# Point mutations in a minibinder against an Enterobacterales toxin

The target was a toxin from Enterobacterales, or possibly one domain of it. Its binding site was a helical surface with both hydrophobic and acidic side chains.

Target sequence: MKLTPLAQEDMESIYLYGLLNFGEEAAERYLSKLENTFSTIAQYRVGTERHEIGRGIYSLPVSSHVIFFLYEVDTVIIVRILHQSQDAVRHLRWI

Starting sequence of the 89-residue minibinder: SMDKTVEVLEEIVDKQKARAETIDPEANRGEVEELVTSTGRLEALVRRLLLLLDEAGDDSAQVREWVRKLKRALALFEEYYREFKAMLN

Co-folded model of the target and the binder:
Amino acid sequence: MKLTPLAQEDMESIYLYGLLNFGEEAAERYLSKLENTFSTIAQYRVGTERHEIGRGIYSLPVSSHVIFFLYEVDTVIIVRILHQSQDAVRHLRWI
Amino acid sequence: SMDKTVEVLEEIVDKQKARAETIDPEANRGEVEELVTSTGRLEALVRRLLLLLDEAGDDSAQVREWVRKLKRALALFEEYYREFKAMLN
Repeated sequence: MKLTPLAQEDMESIYLYGLLNFGEEAAERYLSKLENTFSTIAQYRVGTERHEIGRGIYSLPVSSHVIFFLYEVDTVIIVRILHQSQDAVRHLRWI
Repeated sequence: SMDKTVEVLEEIVDKQKARAETIDPEANRGEVEELVTSTGRLEALVRRLLLLLDEAGDDSAQVREWVRKLKRALALFEEYYREFKAMLN
């Protein structure tokens, strides 16, 4: 399992938001939840194919966010982690 | 705001300092593992913030003060990361 640079930035932004608004313990729990979900995605074929966003893109909601990912031969690539209020087409600019 | 962000990070540094001085790692291995994880995340966050401030190119006194505080926090998180990591070995 790998995160793109933009997905890493998304994780860092989510973490900072949690630190400032909910405190360190809540932010740590939320980040751990996202990482556990990455492990689930890597072990099982889950999520919904989102062809309108791009070929082979899948999404899976987790709490207030949606994880966007694609499958490679031997790994999963986490492309973005966007808040449910964000426009996924507009924000998925890595291609 | 960056003022609030720096304040929160400094509070966390103080908490980690106190915990590093008091923790018994043999009795609290799970907590040490959590501290390694959280300190690593804090390092990455501060490095990101410093990069963003550098890219902005603003050399005002306020920005210089934020950079100074963030560099201090980074050095301390790096130190505590190494200390907590060593406790697991």

Target residues Y15, L16, L19, L20 and L31 formed the hydrophobic part of the site, E9, E12, E24, E28 and E35 supplied negative charge, and S13 and S32 added small polar groups. The binder faced them with its first and second helices.

All structures and binding effects were predicted by computation, and none was measured experimentally. Each mutant was compared with its parent, the best design up to that point. All mutations were in the binder.

## V8F

V8, on helix 1, rested against target L20. With phenylalanine in its place, the binder was predicted to bind far more weakly. The mutant could not be placed reliably on the target, possibly because the aromatic ring needed more room than the compact valine. V8 was retained.

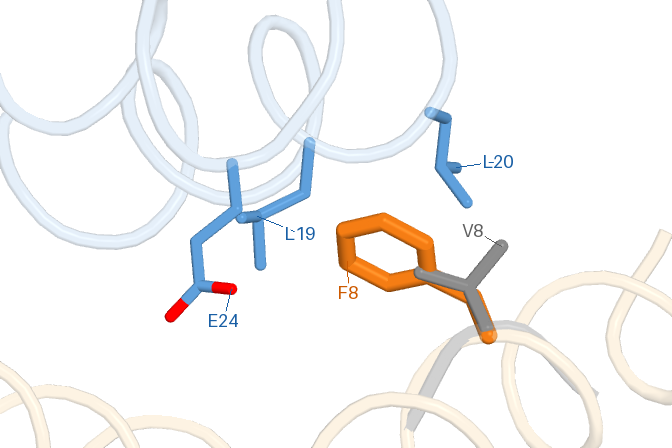
V8F overlaid on the parent's pose, with the old side chain in gray, the new one in orange and target L19, L20 and E24 in blue. Throughout, dashed lines are the polar contacts of just the one model drawn; the description keeps to bonds found in a majority of the models.

## L45H

L45, on helix 2, packed against target Y15 and L16. Predicted affinity fell sharply when it became histidine, and the mutation was dropped. No dependable binding mode emerged. A rigid, polar imidazole was probably a poor match for this hydrophobic patch.

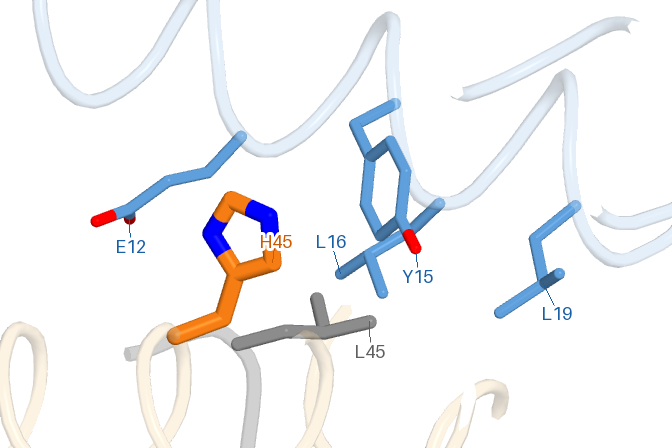
L45H with target E12, Y15, L16 and L19.

## R41N

R41, on helix 2, lay against target Y15, E28 and L31 and formed salt bridges with E28 and E35. Mutation to asparagine gave a large predicted loss, so arginine stayed. The mutant's placement was uncertain, but a short, neutral amide presumably lacked the reach and charge to engage these glutamates as arginine did.

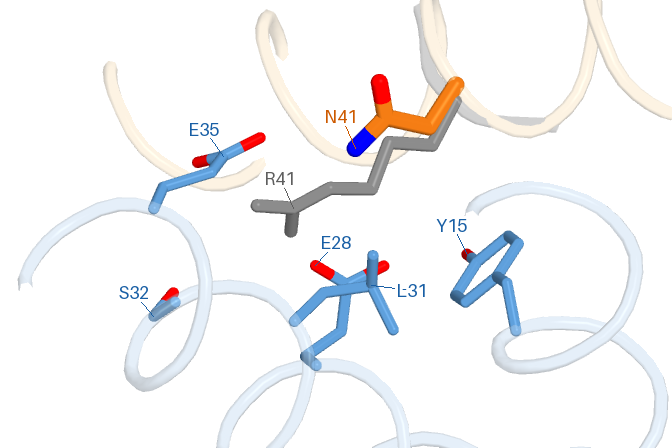
R41N overlaid on the parent's pose, with target Y15, E28, L31, S32 and E35.

## K4Q

K4, near the start of helix 1, only grazed target L20. Changing it to glutamine left predicted affinity about the same. Q4 packed against that leucine, but the closer contact apparently added little, and the mutation was not carried forward.

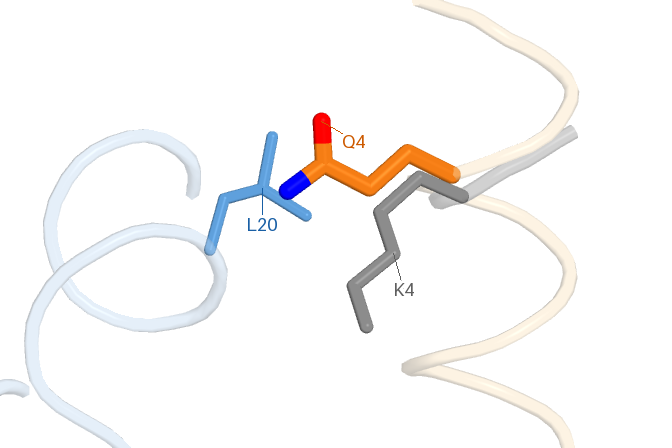
K4Q beside target L20.

## R48E

R48, on helix 2, contacted target E9 and E12 and formed a salt bridge with the latter. Reversing its charge with glutamate was expected to hurt severely. The model gave no trustworthy arrangement of the complex, most likely because the new carboxylate was repelled by the target's own. The parent was unchanged.

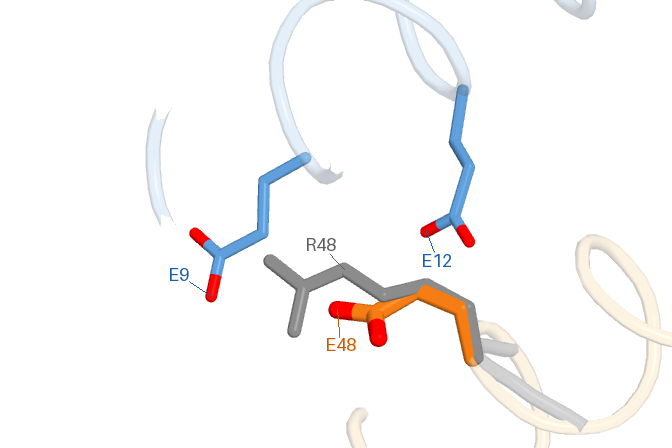
R48E overlaid on the parent's pose, with target E9 and E12.

## K4S

K4, with its marginal contact to target L20, was next changed to serine. This was predicted to destabilize the complex greatly, and lysine was kept. The mutant had no well-defined position on the target. So slight an original contact did not explain the result, although serine favors helices less than lysine or glutamine and may have loosened the start of helix 1.

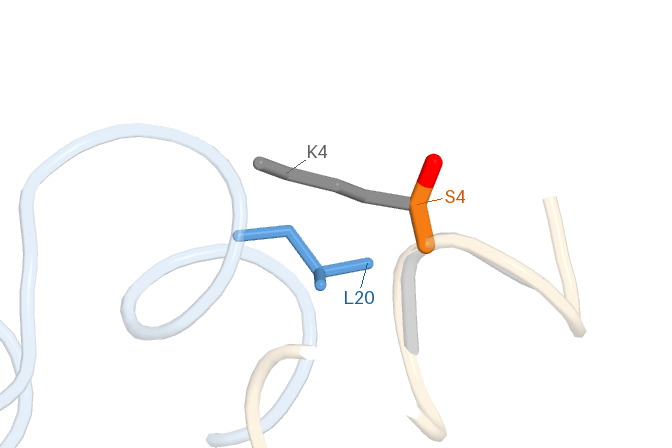
K4S overlaid on the parent's pose, with target L20.

## L42Y

L42, on helix 2, packed against target Y15. The tyrosine mutant was predicted to bind much more weakly and was set aside. Its contacts could not be assigned with confidence. The larger ring and its hydroxyl may not have fitted the space that leucine occupied.

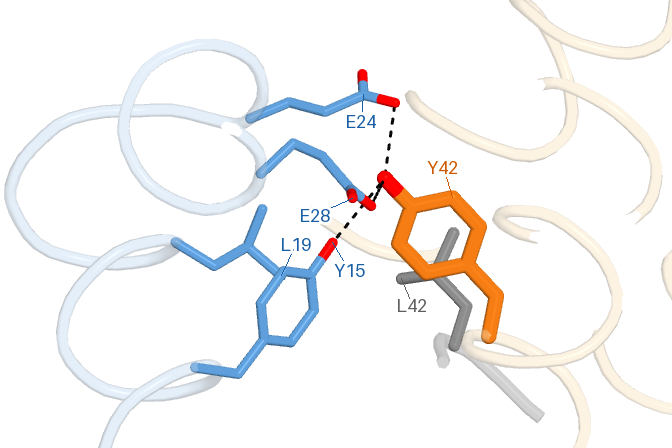
L42Y with target Y15, L19, E24 and E28.

## L45V

L45, the helix 2 residue against target Y15 and L16, was shortened to valine. Predicted affinity rose, and this mutant became the parent.

V45 kept those contacts and also touched target E12. Elsewhere, binder A44 came against target E12, and binder R19 replaced K15 as the salt-bridge partner of target E24, while binder R48 lost its salt bridge to target E12. A smaller side chain that remained nonpolar, unlike histidine, probably let the helices settle differently while still covering the hydrophobic patch.

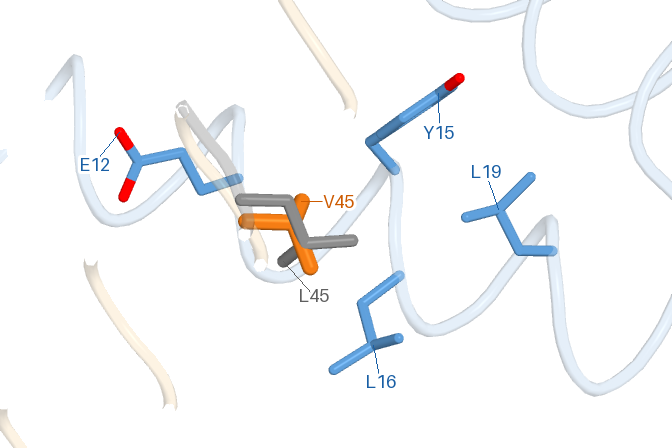
L45V with target E12, Y15, L16 and L19.

## I12L

In the new parent, I12 on helix 1 lay against target L19. Its isomer leucine was predicted to stabilize the complex, and the mutation was carried forward with L45V. Binder L12 kept the contact with target L19 and also reached target E24. Moving the branch point away from the backbone may have improved the fit, and leucine generally suits a helix better.

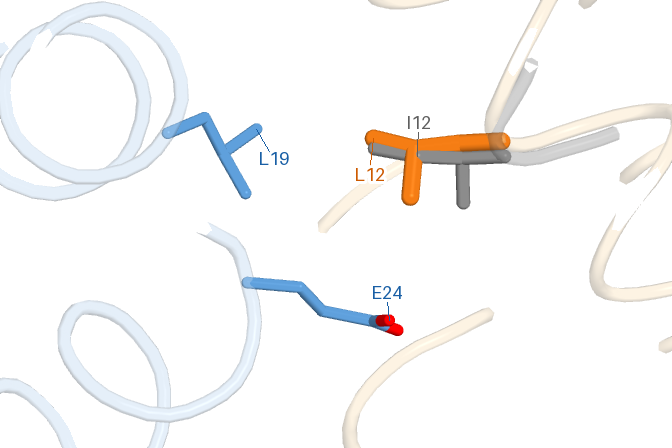
I12L with target L19 and E24.

## T37S

T37, on helix 2, made only a glancing contact with target E28. Serine was expected to hurt binding and was not adopted. S37 had no persistent contact with the target. The threonine methyl group may have contributed some packing, although such a faint contact offered only a partial explanation.

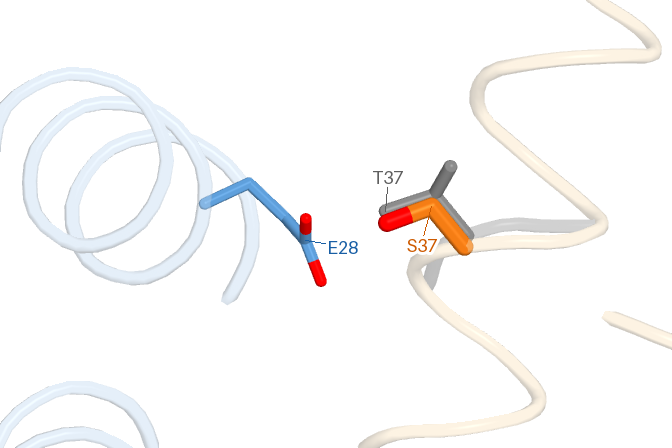
T37S beside target E28.

## L12K

Binder L12, which packed against target L19 and E24, was replaced with lysine. The result was a large predicted loss, and leucine remained.

K12 formed a salt bridge with target E24 but no longer touched target L19. Binder R19 lost its own bridge to that glutamate, and binder T5 lost contact with target L16. The mutant seemed to have exchanged one ion pair for another while giving up the hydrophobic packing that both leucine and isoleucine provided.

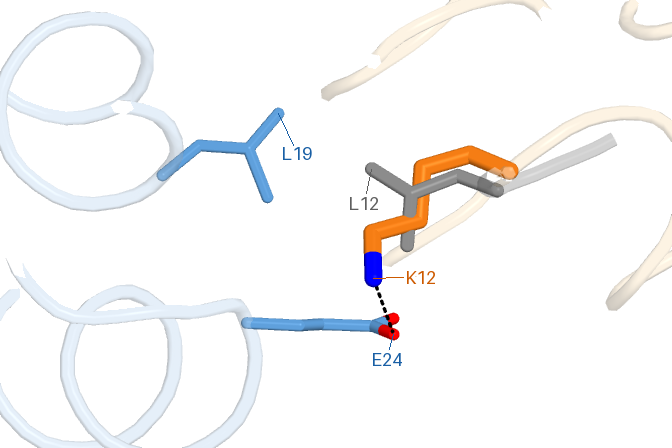
L12K with target L19 and E24.

## R48L

In this parent, R48 lay against target E9 and E12, with a salt bridge to E9 and a hydrogen bond to target S13. Predicted affinity fell with leucine, so arginine was retained. L48 kept only the packing against target E9. A nonpolar side chain could neither pair with a carboxylate nor donate a hydrogen bond, which probably accounted for the loss.

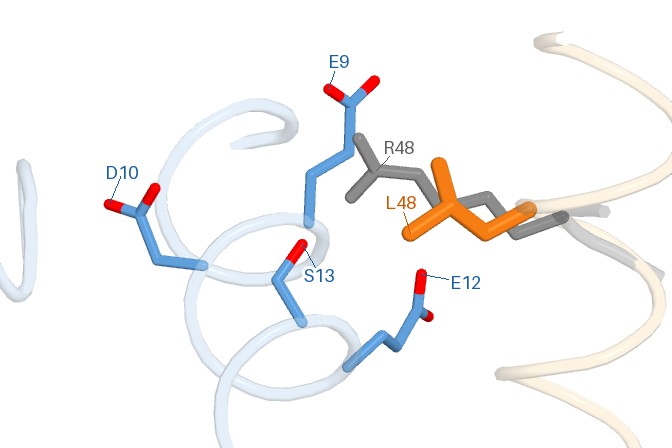
R48L with target E9, D10, E12 and S13.

## R41N in the I12L/L45V parent

R41 now packed against target Y15 and L31 and still bridged to target E28 and E35. Asparagine was again predicted to bind far more weakly and was rejected.

This time the contacts could be read. N41 touched target Y15 and hydrogen-bonded to E28, but reached neither L31 nor E35. The salt bridge from binder R19 to target E24 also disappeared. These changes supported the inference that position 41 needed length and positive charge.

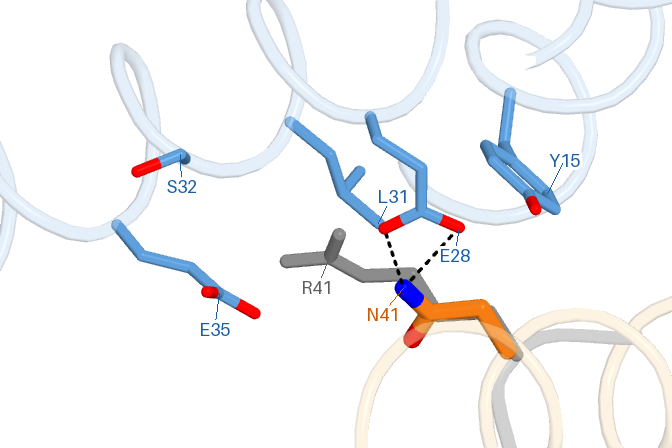
R41N with target Y15, E28, L31, S32 and E35.

## R41H

The same arginine, spanning target Y15, L31, E28 and E35, was changed to histidine. The mutation was predicted to destabilize the complex, though less than asparagine, and was not kept.

H41 packed against target Y15, E28 and L31 and hydrogen-bonded to E28. The arginine's salt bridges were gone, as was the contact between binder T5 and target L16. The ring apparently preserved more packing than asparagine but, being mostly neutral, could not replace the charge.

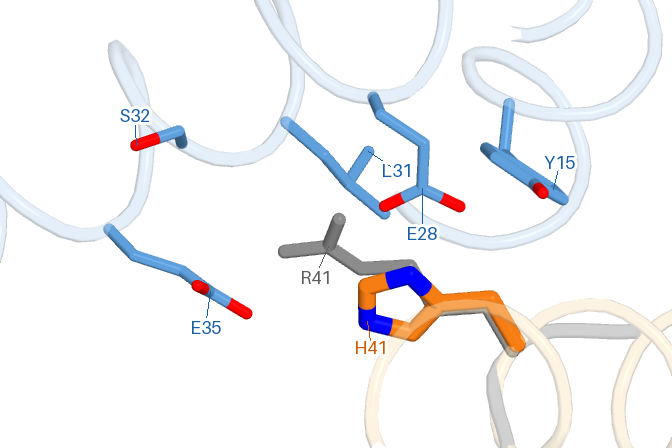
R41H with target Y15, E28, L31, S32 and E35.

## L52R

L52, farther along helix 2, had no consistent contact with the target. Arginine there gave a predicted gain, and the mutation joined I12L and L45V in the parent.

R52 only brushed target E9 and S13, so direct contacts explained little. The added positive charge may have attracted the acidic site from a distance, and replacing a probably exposed leucine with a polar residue may also have contributed.

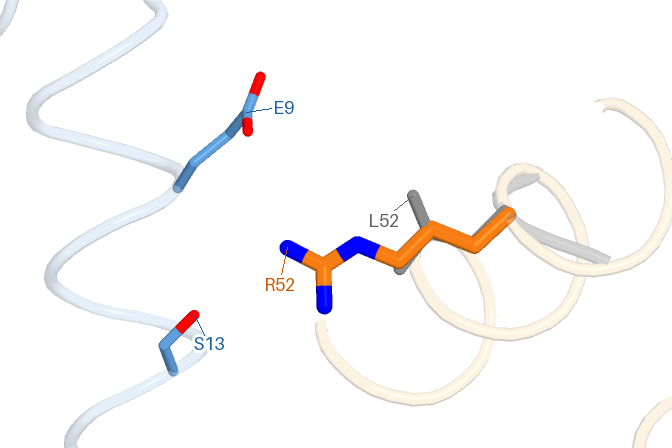
L52R with target E9 and S13.

## R48H

With R52 present, binder R48 packed against target E9 and E12 and formed salt bridges with them. The histidine mutant was predicted to bind more weakly, leaving the parent in place. H48 preserved the packing and hydrogen-bonded to target E12 but formed no salt bridge. Together with the glutamate and leucine mutants, this pointed to positive charge as the important property at position 48.

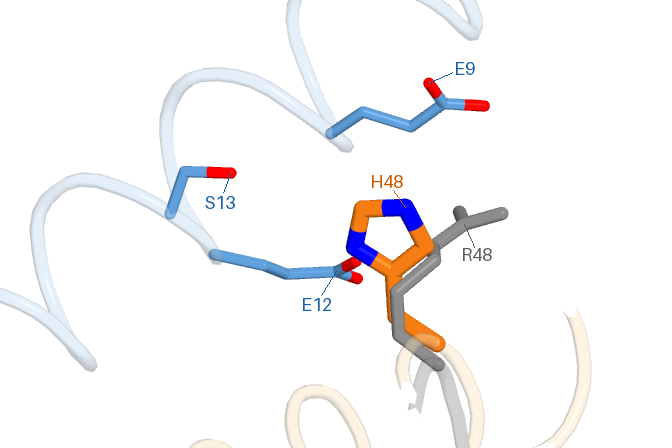
R48H with target E9, E12 and S13.

## T5I

T5, on helix 1, rested on target L16. Isoleucine was expected neither to help nor to hurt appreciably, and threonine stayed. I5 contacted target L20 as well as L16. As with K4Q, extra packing against target L20 from this end of the helix seemed to add little.

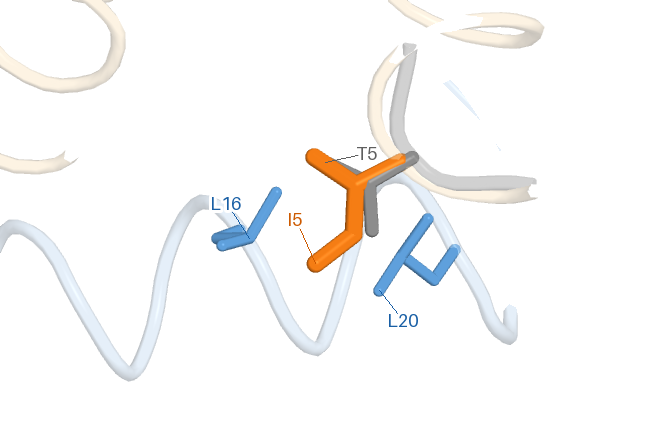
T5I with target L16 and L20.

## A44Y

A44, on helix 2, sat against target E12. When it became tyrosine, predicted affinity fell steeply, and the mutant was discarded. Y44 still touched target E12, but binder V45 no longer did. The bulky ring probably prevented the close approach of helix 2 that alanine allowed.

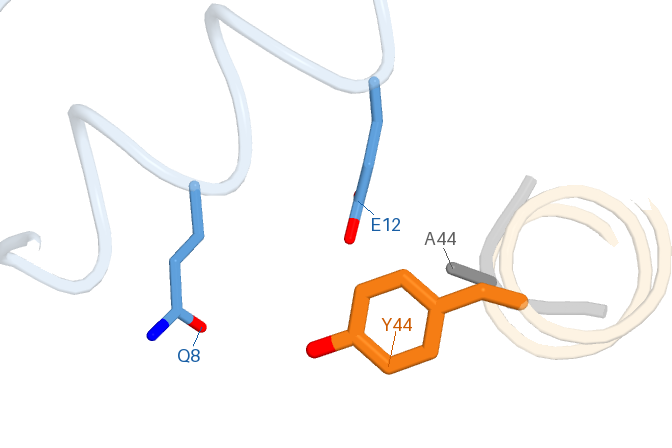
A44Y with target Q8 and E12.

## The I12L/L45V/L52R design

The best design carried I12L, L45V and L52R. It was predicted to bind far more tightly than the starting design, and its interface was modelled with confidence.

Final sequence: SMDKTVEVLEELVDKQKARAETIDPEANRGEVEELVTSTGRLEAVVRRLLLRLDEAGDDSAQVREWVRKLKRALALFEEYYREFKAMLN

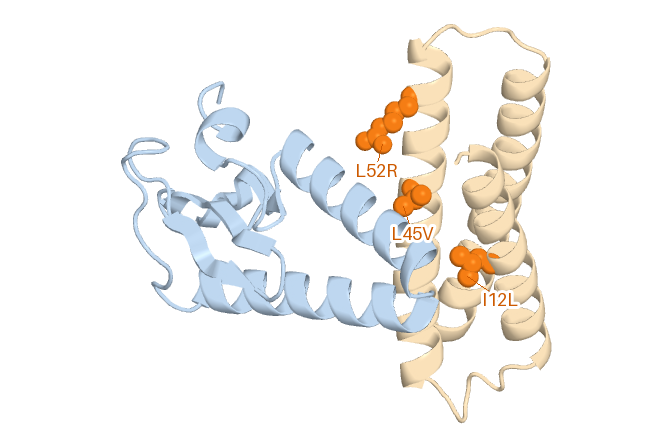
The whole final complex, with the target in pale blue, the binder in pale orange and the side chains changed by I12L, L45V and L52R as orange spheres.

The predictions favored modestly sized aliphatic side chains over the target's hydrophobic patch. On helix 1, binder V8 covered target L20, and binder L12 covered target L19. On helix 2, binder L42, V45 and L49 together covered target Y15 and L16, although L49 was never varied. Shape mattered within this class: leucine was preferred to isoleucine at position 12, and valine to leucine at 45.

Around that patch, the predictions favored long, positively charged side chains facing the glutamates. Binder R41 paired with target E28 and E35, binder R48 with target E9 and E12, and binder R19 with target E24. No replacement tried at 41 or 48 matched arginine, even when it made a hydrogen bond, and arginine was also preferred to leucine at 52. Near the start of helix 1, lysine or glutamine served at position 4, and threonine or isoleucine at 5.

By these predictions, a binder for this site should avoid large aromatic rings at positions 8, 42 and 44, lysine at 12, histidine at 45 and serine at 4 or 37, and should not give up the positive charge at 41 or 48.